The starting design was an 84-residue helical minibinder set against the Mth938-like domain-containing protein from Desulfofervidus auxilii.

Target sequence: MIEQYHFGHIVINGKAYNSDVIVTKDNVFSSWWRKEGHKVYWEDLERFITPEIKTVILGTGASGLMQPTTELKQKLAERGIELIAMPTKKAIEVFNSYIKEKKEVLGGFHLTC

Starting binder sequence: SVVEEQFAGLNADVDSMNLEQLERALEDVEAIEENFDEFAAEQFESLREDYPLDDEDRRLYRREMARYVRRVRRRARRMRRANQ

Folding the sequences together gives this model.
């Protein structure tokens, strides 16, 4: 599903994006803005999480600057949602693996640092 | 070229940013500047995995990354003044 990633550039289902994205099996949401640009709060993800989502995968950027907050970790744990956070290149590999296995996953990808 | 196309997209995104987004982009560029040559080389090698790029493209990539860093800084300064 995610076909290519390089610094500041991602190709998903044949379409290129240069801003941060939220990705599910059915949708790509471009221009993903966060309250704090290198933190991920629950409010940054809440509107994208459906009852089926069992895993959130965060691509933390090429340098890993984007990090989930303790508040987000707690909110996800309360809902039984697994959180995986790692540098974006690796996070995309994990995300594509989950999609291939038909797992219900939401990906949030930071494309720069 | 592939290099120019990717940075054109990234620079267009910078041009659409508001001040909050630009201040966060400044954190990215500060990280890049701490290790600029190594970072640029790493990202170029990643791009080479998918495209047949040569030494001219490597020099171009480094120049385009430097231009991107300066663009973020100039946009942030300009928007800060507009808010004064």
């Amino acid at each position: 599903m995610i076909e290519q990633y390089h610094f500041g550039h991602i190709v998903i289902n044949g379409k290129a994006y240069n801003s941060d994205v939220i990705v599910t099996k059915d949708n790509v949401f471009s221009s993903w803005w966060r309250k704090e640009g290198h933190k991920v709060y629950w409010e940054d993800l809440e509107r994208f999480i459906t009852p089926e989502i069992k895993t959130v995968i965060l691509g933390t950027g090429a340098s890993g600057l984007m990090q989930p907050t303790t508040e987000l970790k707690q909110k996800l744990a309360e809902r039984g949602i697994e959180l995986i956070a790692m540098p974006t290149k690796k996070a995309i590999e994990v995300f594509n693996s989950y999609i291939k296995e038909k797992k219900e996953v939401l990906g949030g990808f930071h494309l720069t640092c | 070229s592939v290099v120019e196309e990717q940075f054109a997209g990234l620079n267009a995104d910078v041009d659409s940013m508001n001040l909050e987004q630009l201040e966060r982009a400044l954190e990215d560029v500060e990280a890049i500047e701490e290790n600029f040559d190594e970072f640029a080389a790493e990202q170029f090698e990643s791009l080479r995995e998918d495209y047949p790029l040569d030494d001219e493209d490597r020099r171009l990539y480094r120049r385009e990354m430097a231009r991107y860093v300066r663009r973020v800084r100039r946009r942030a300064r300009r928007m800060r003044r507009a808010n004064q």

All structures and binding outcomes described here were computed, and none was measured experimentally.

Four binder helices met the target. Binder residues L10, I32, F39, Q43, M65 and Y68 gathered around F7, on a target loop. Helix 2 lay along the target loops carrying W33, H38 and T112, while helix 3 reached the target strand bearing Q4 and H6.

## Candidate 1: M65L

In helix 4, binder M65, which rested against target F7, was replaced by leucine. The candidate ranked far worse than the starting design. L65 only grazed the ring, suggesting that a shorter, branched side chain could not match the reach of methionine.

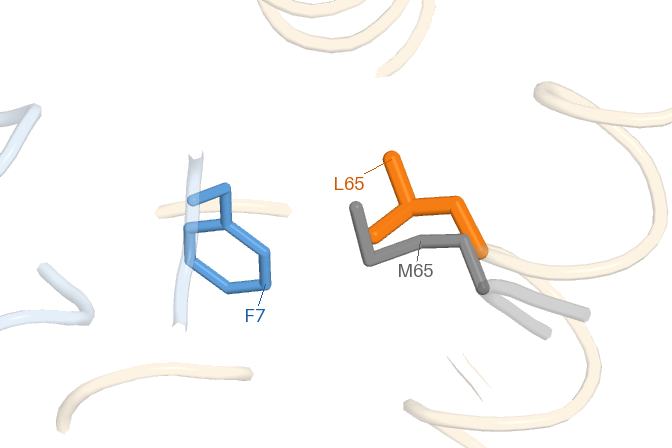
M65L beside target F7, with the old side chain in gray, the new one in orange and the target in blue. Here and below, any dashes link polar atoms that lie close in one sampled model; the text goes by what most predictions agree on, which may be fewer bonds.

## Candidate 2: Y68F

This swap removed the hydroxyl from binder Y68, another helix 4 neighbor of target F7. Computed binding went down. F68 still lay against F7, so the hydroxyl appeared to matter, although the contacts did not show why.

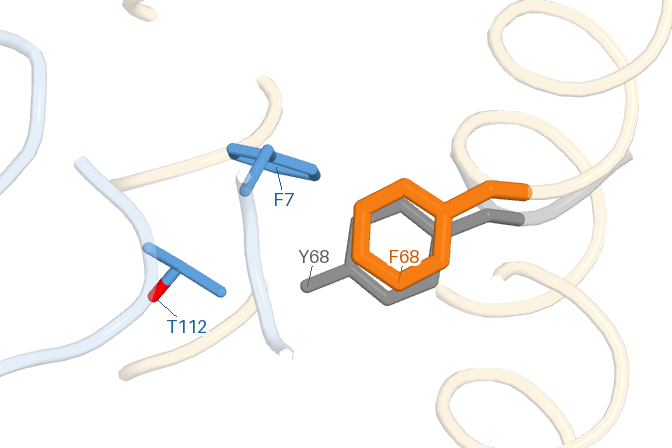
Y68F with target F7 and T112.

## Candidate 3: M65F

Phenylalanine took the place of binder M65 against target F7. The swap was predicted to be strongly deleterious. F65 reached F7, but binder I32 lost its contact with that residue. The rigid ring may have disturbed a cluster that accommodated flexible methionine.

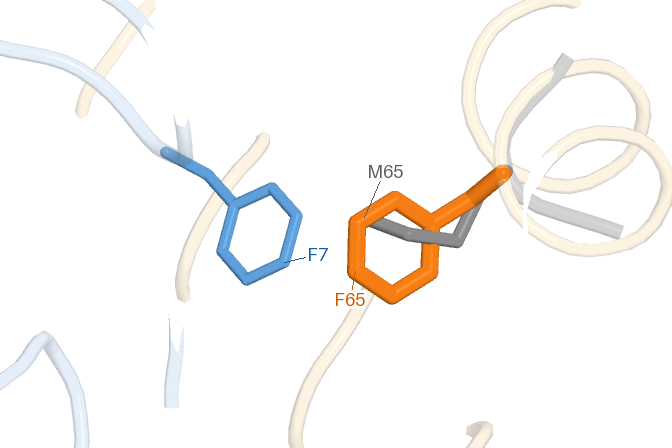
M65F next to target F7.

## Candidate 4: Q21I

Binder Q21, which leaned on target W33 from helix 2, became isoleucine. Computed binding fell sharply. I21 still touched W33, and a hydrogen bond elsewhere, between binder D50 and target Q4, disappeared. These contacts did not readily account for so large a penalty.

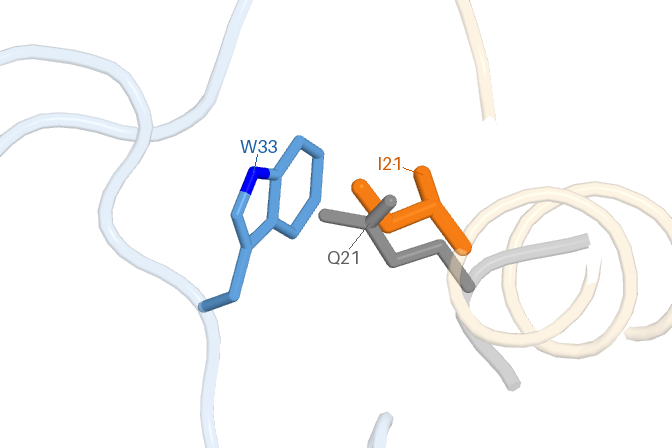
Q21I alongside target W33.

## Candidate 5: G9K

Lysine replaced binder G9, a helix 1 residue that scarcely reached target N18. The swap was predicted to destabilize the complex. K9 settled against N18, but this added contact may not have repaid the cost of confining a long, charged side chain.

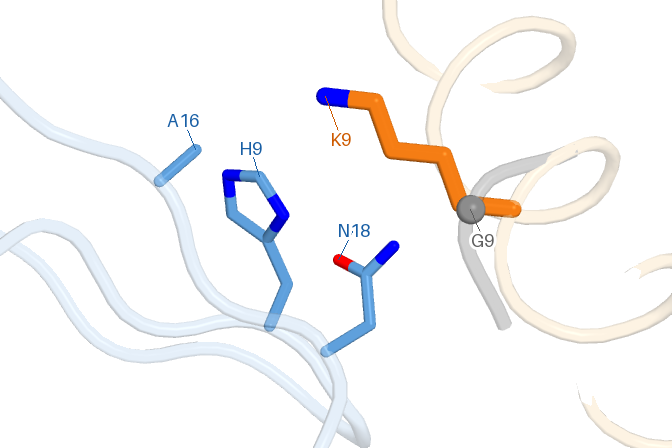
G9K near target H9, A16 and N18.

## Candidate 6: D50L

Binder D50 in helix 3, hydrogen-bonded to target Q4 and H6, was changed to leucine. This candidate ranked far below the parent sequence. L50 touched Q4 but made neither bond, and binder S46 also lost its bond to H6. This target strand probably favored a partner capable of hydrogen bonding.

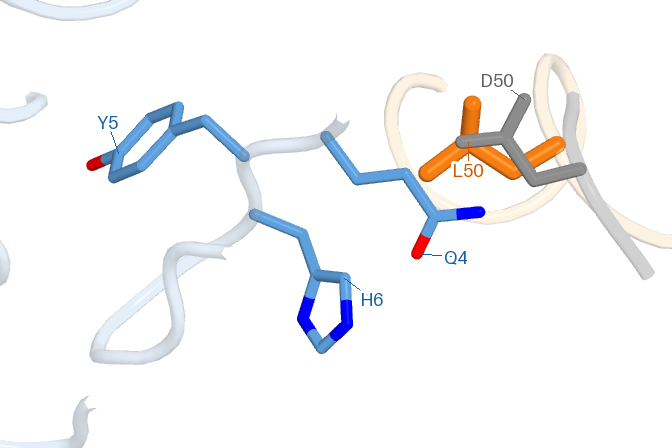
D50L with target Q4, Y5 and H6.

## Candidate 7: L47E

Glutamate was substituted for binder L47, which sat against target H6 in helix 3. The swap was predicted to destabilize the complex severely. No reliable binding arrangement emerged, leaving the new contacts unknown. Partial burial of a charge was one plausible cause.

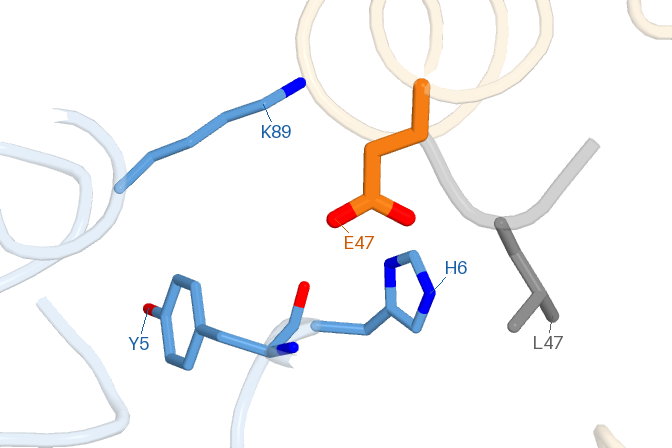
L47E overlaid on the parent's pose, near target Y5, H6 and K89.

## Candidate 8: L47T

The same binder leucine, in contact with target H6, was next exchanged for threonine. Computed binding dropped steeply. T47 hardly reached H6, and new hydrogen bonds elsewhere did not compensate. Together with L47E, this suggested a need for nonpolar bulk against the histidine ring.

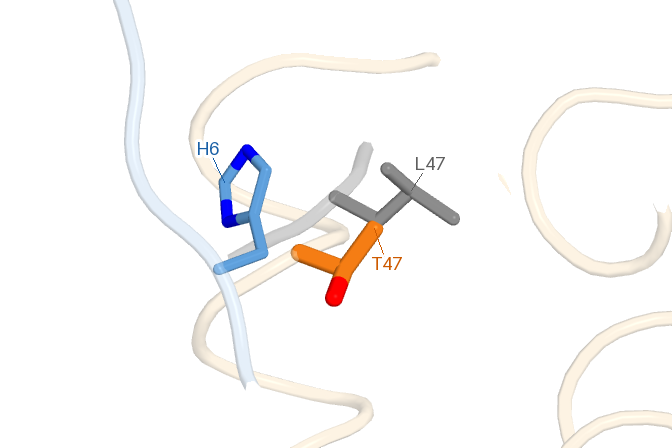
L47T beside target H6.

## Candidate 9: Y51L

Binder Y51, a loop residue that both touched and hydrogen-bonded to target Q4, became leucine. The swap was predicted to be neutral and was not retained. L51 had no persistent target contact, and binder R24, S46 and D50 each lost a hydrogen bond. The tyrosine's hold on Q4 apparently contributed little.

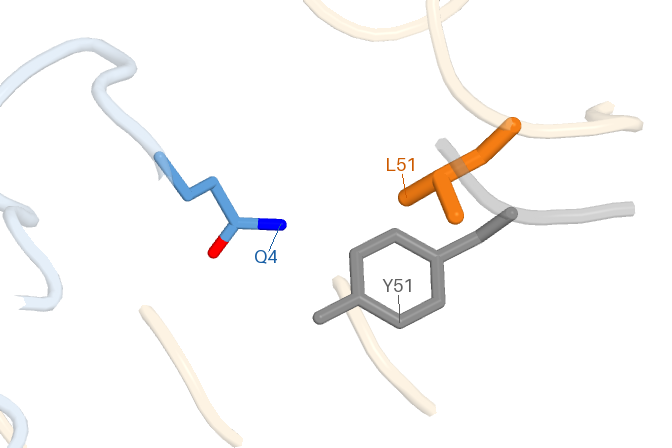
Y51L with target Q4.

## Candidate 10: D28V

Valine replaced binder D28, which hydrogen-bonded from helix 2 to target H38 and T112 and touched C113. The candidate ranked much worse. V28 kept only the C113 contact, and binder R24 lost its bonds to the backbone of target R34 and K35. The carboxylate likely anchored this helix in a polar site that valine could not satisfy.

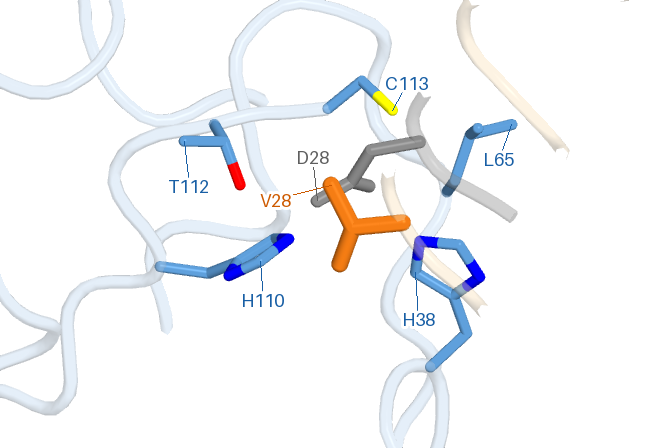
D28V among target H38, L65, H110, T112 and C113.

## Candidate 11: D50N

Binder D50, the hydrogen-bond partner of target Q4 and H6, was converted to its uncharged amide. The swap was predicted to be deleterious. N50 bonded to H6 but not Q4, and binder S46 lost its bond to H6. Retaining some polar contact may explain why the penalty was smaller than with leucine.

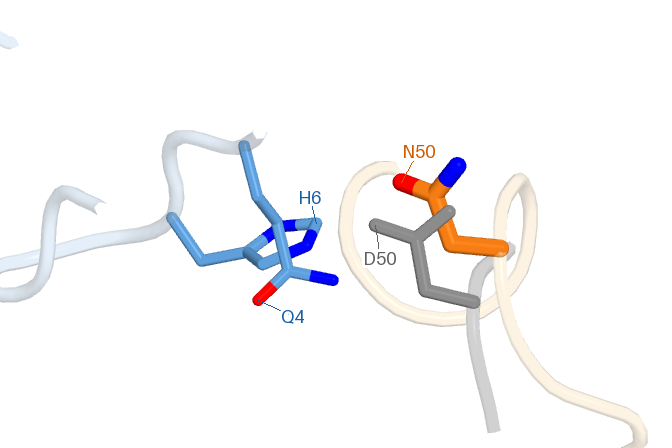
D50N next to target Q4 and H6.

## Candidate 12: L10F

In helix 1, binder L10, which lay against target F7, was enlarged to phenylalanine. Computed binding decreased. F10 touched target F7 and G8, and binder A31 gained contacts with target L65 and C113, but binder Q6 parted from target H9. The ring may have shifted how the binder sat.

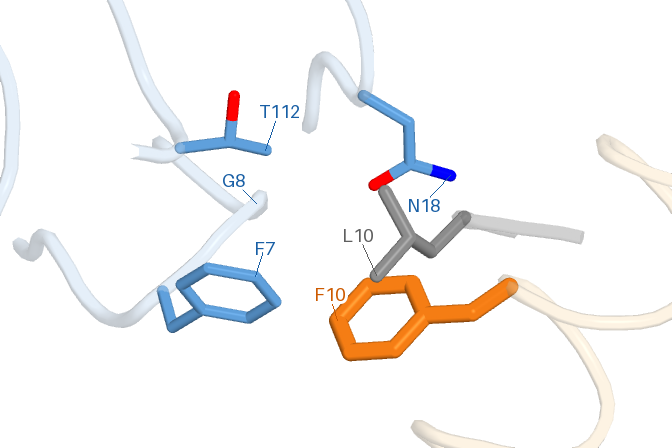
L10F near target F7, G8, N18 and T112.

## Candidate 13: D13V

Binder D13, which touched target S19 from helix 1, was changed to valine. The candidate ranked better and became the parent sequence. V13 rested against target N18. Removing a charge that had no salt-bridge partner may have made this surface easier to shield from water.

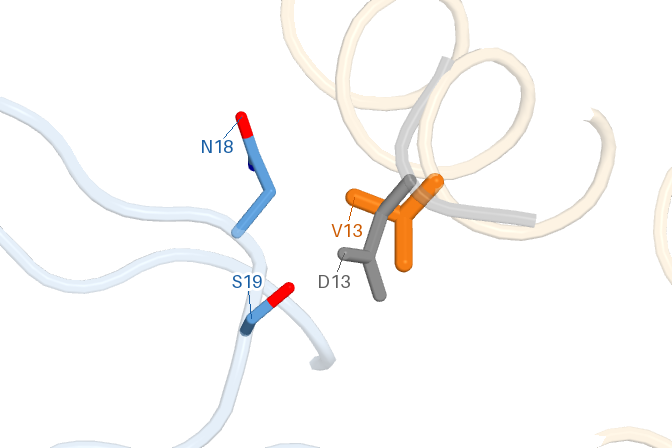
D13V with target N18 and S19.

## Candidate 14: L10H

Histidine replaced binder L10, which contacted target F7 and G8 in the new parent sequence. The candidate ranked worse. H10 preserved both contacts and added a hydrogen bond to the F7 backbone. Since phenylalanine also fared poorly, the site seemed to suit an aliphatic side chain better than a flat ring.

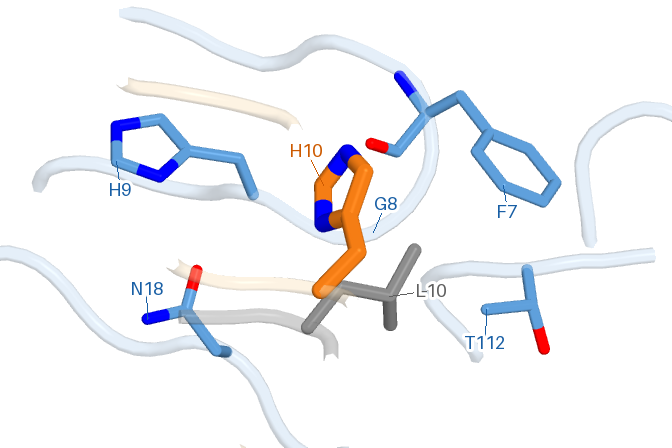
L10H among target F7, G8, H9, N18 and T112.

## Candidate 15: D50Y

Binder D50, by now hydrogen-bonded only to target H6, was swapped for tyrosine. Computed binding was essentially unchanged, and aspartate stayed. Y50 lay across target Q4 and H6 and bonded to the backbone of Y5. These interactions plausibly offset the bonds that binder D50 and S46 had made to H6.

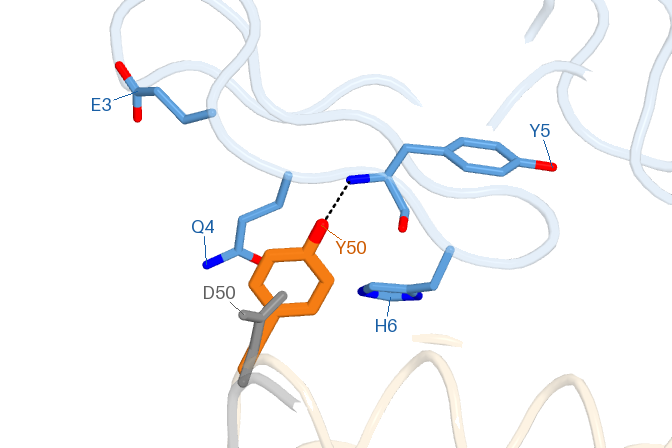
D50Y alongside target E3, Q4, Y5 and H6.

## Candidate 16: R24E

This swap reversed the charge of binder R24 in helix 2, which in the parent sequence touched target W33 and G37 and sat close to the positively charged R34. It was predicted to stabilize the complex and was carried forward with D13V.

E24 kept both contacts, added target H38 and formed a salt bridge with R34. Elsewhere, binder V13 and M17 gained contacts with target S19 and W33, respectively. Turning repulsion into attraction probably outweighed the glutamate's proximity to the negatively charged target D20.

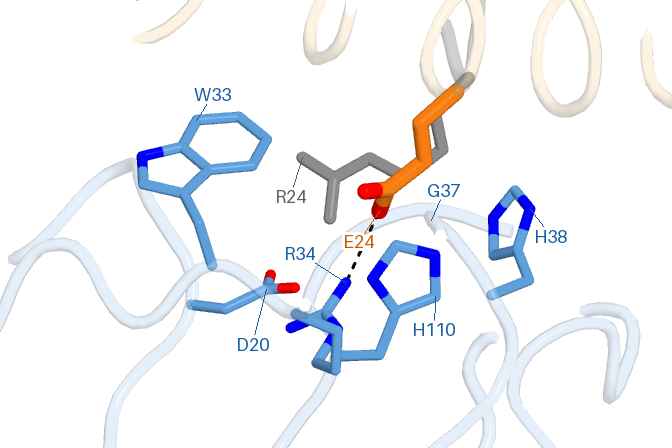
R24E with target D20, W33, R34, G37, H38 and H110.

## Candidate 17: Y51L

Leucine again replaced binder Y51, which still touched and bonded to target Q4 in the D13V/R24E parent sequence. The two designs ranked about equally, and the parent was kept. L51 made no lasting target contact, reinforcing the inference that this loop position was peripheral.

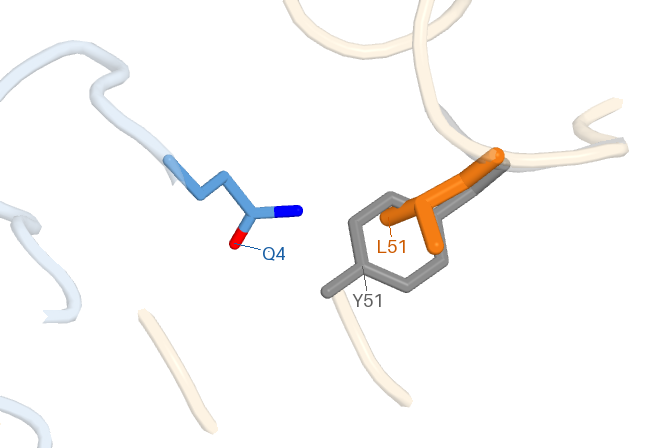
Y51L beside target Q4.

## Candidate 18: V13H

Binder V13, then resting on target N18 and S19, became histidine. The predicted effect was neutral, so valine remained. H13 held both contacts and extended to target W33. That two such different residues performed alike suggested that the earlier gain came mainly from removing aspartate.

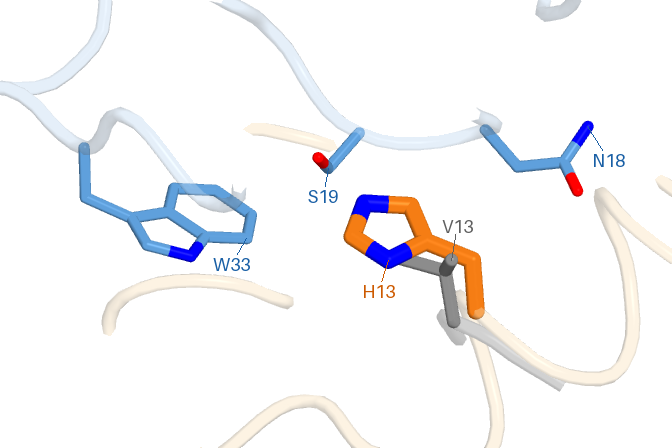
V13H near target N18, S19 and W33.

## Candidate 19: I32L

Binder I32, which met target F7 and C113 from helix 2, was exchanged for its isomer leucine. Computed binding held roughly level, and the swap was not adopted. L32 maintained both contacts, so a nonpolar side chain of this size seemed adequate with either branching pattern.

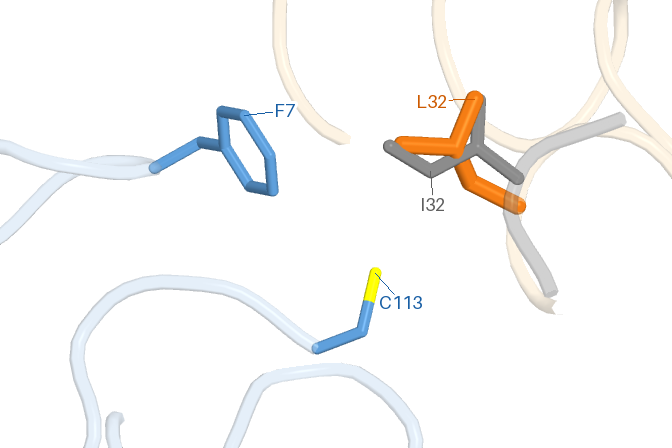
I32L with target F7 and C113.

## The resulting design and the target's preferences

The best design was D13V/R24E, which ranked far better than the start and had a confidently predicted interface.

Final binder sequence: SVVEEQFAGLNAVVDSMNLEQLEEALEDVEAIEENFDEFAAEQFESLREDYPLDDEDRRLYRREMARYVRRVRRRARRMRRANQ

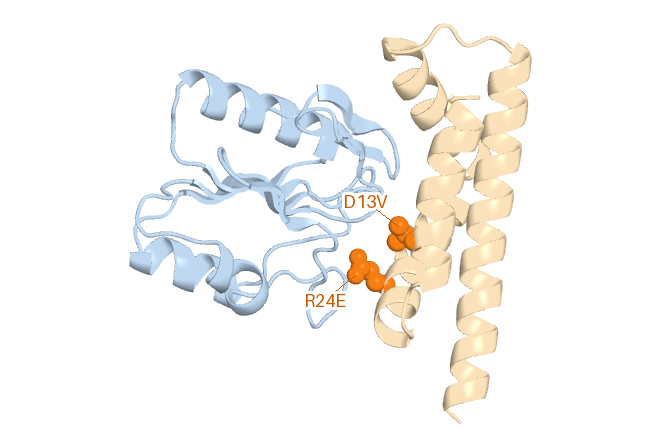
The final complex, with the target in pale blue, the binder in pale orange and the D13V/R24E side chains as orange spheres.

The predictions favored a closely fitted, largely nonpolar shell around target F7, with leucine at binder position 10, isoleucine or leucine at 32, methionine at 65 and tyrosine at 68. Binder F39 and Q43 completed this shell but were not varied. Nearby, binder L47 was preferred against target H6, and binder Q21 against target W33.

Among the polar contacts, the predictions favored aspartate at binder position 28, facing target H38, H110 and T112, and glutamate at 24, opposite target R34. Binder position 50 did best with aspartate or tyrosine, each hydrogen-bonded to the target strand. Position 13 preferred valine or histidine to aspartate, while 51 tolerated losing its target contact.

The changes to avoid in the binder, by these predictions, were rings at 10 or 65, leucine at 65, polar residues at 47, aliphatic replacements at 21, 28 or 50, and the swaps G9K, D50N and Y68F. Additional contacts alone did not reliably raise computed binding, which appeared to depend more on matching the shape and charge of each site.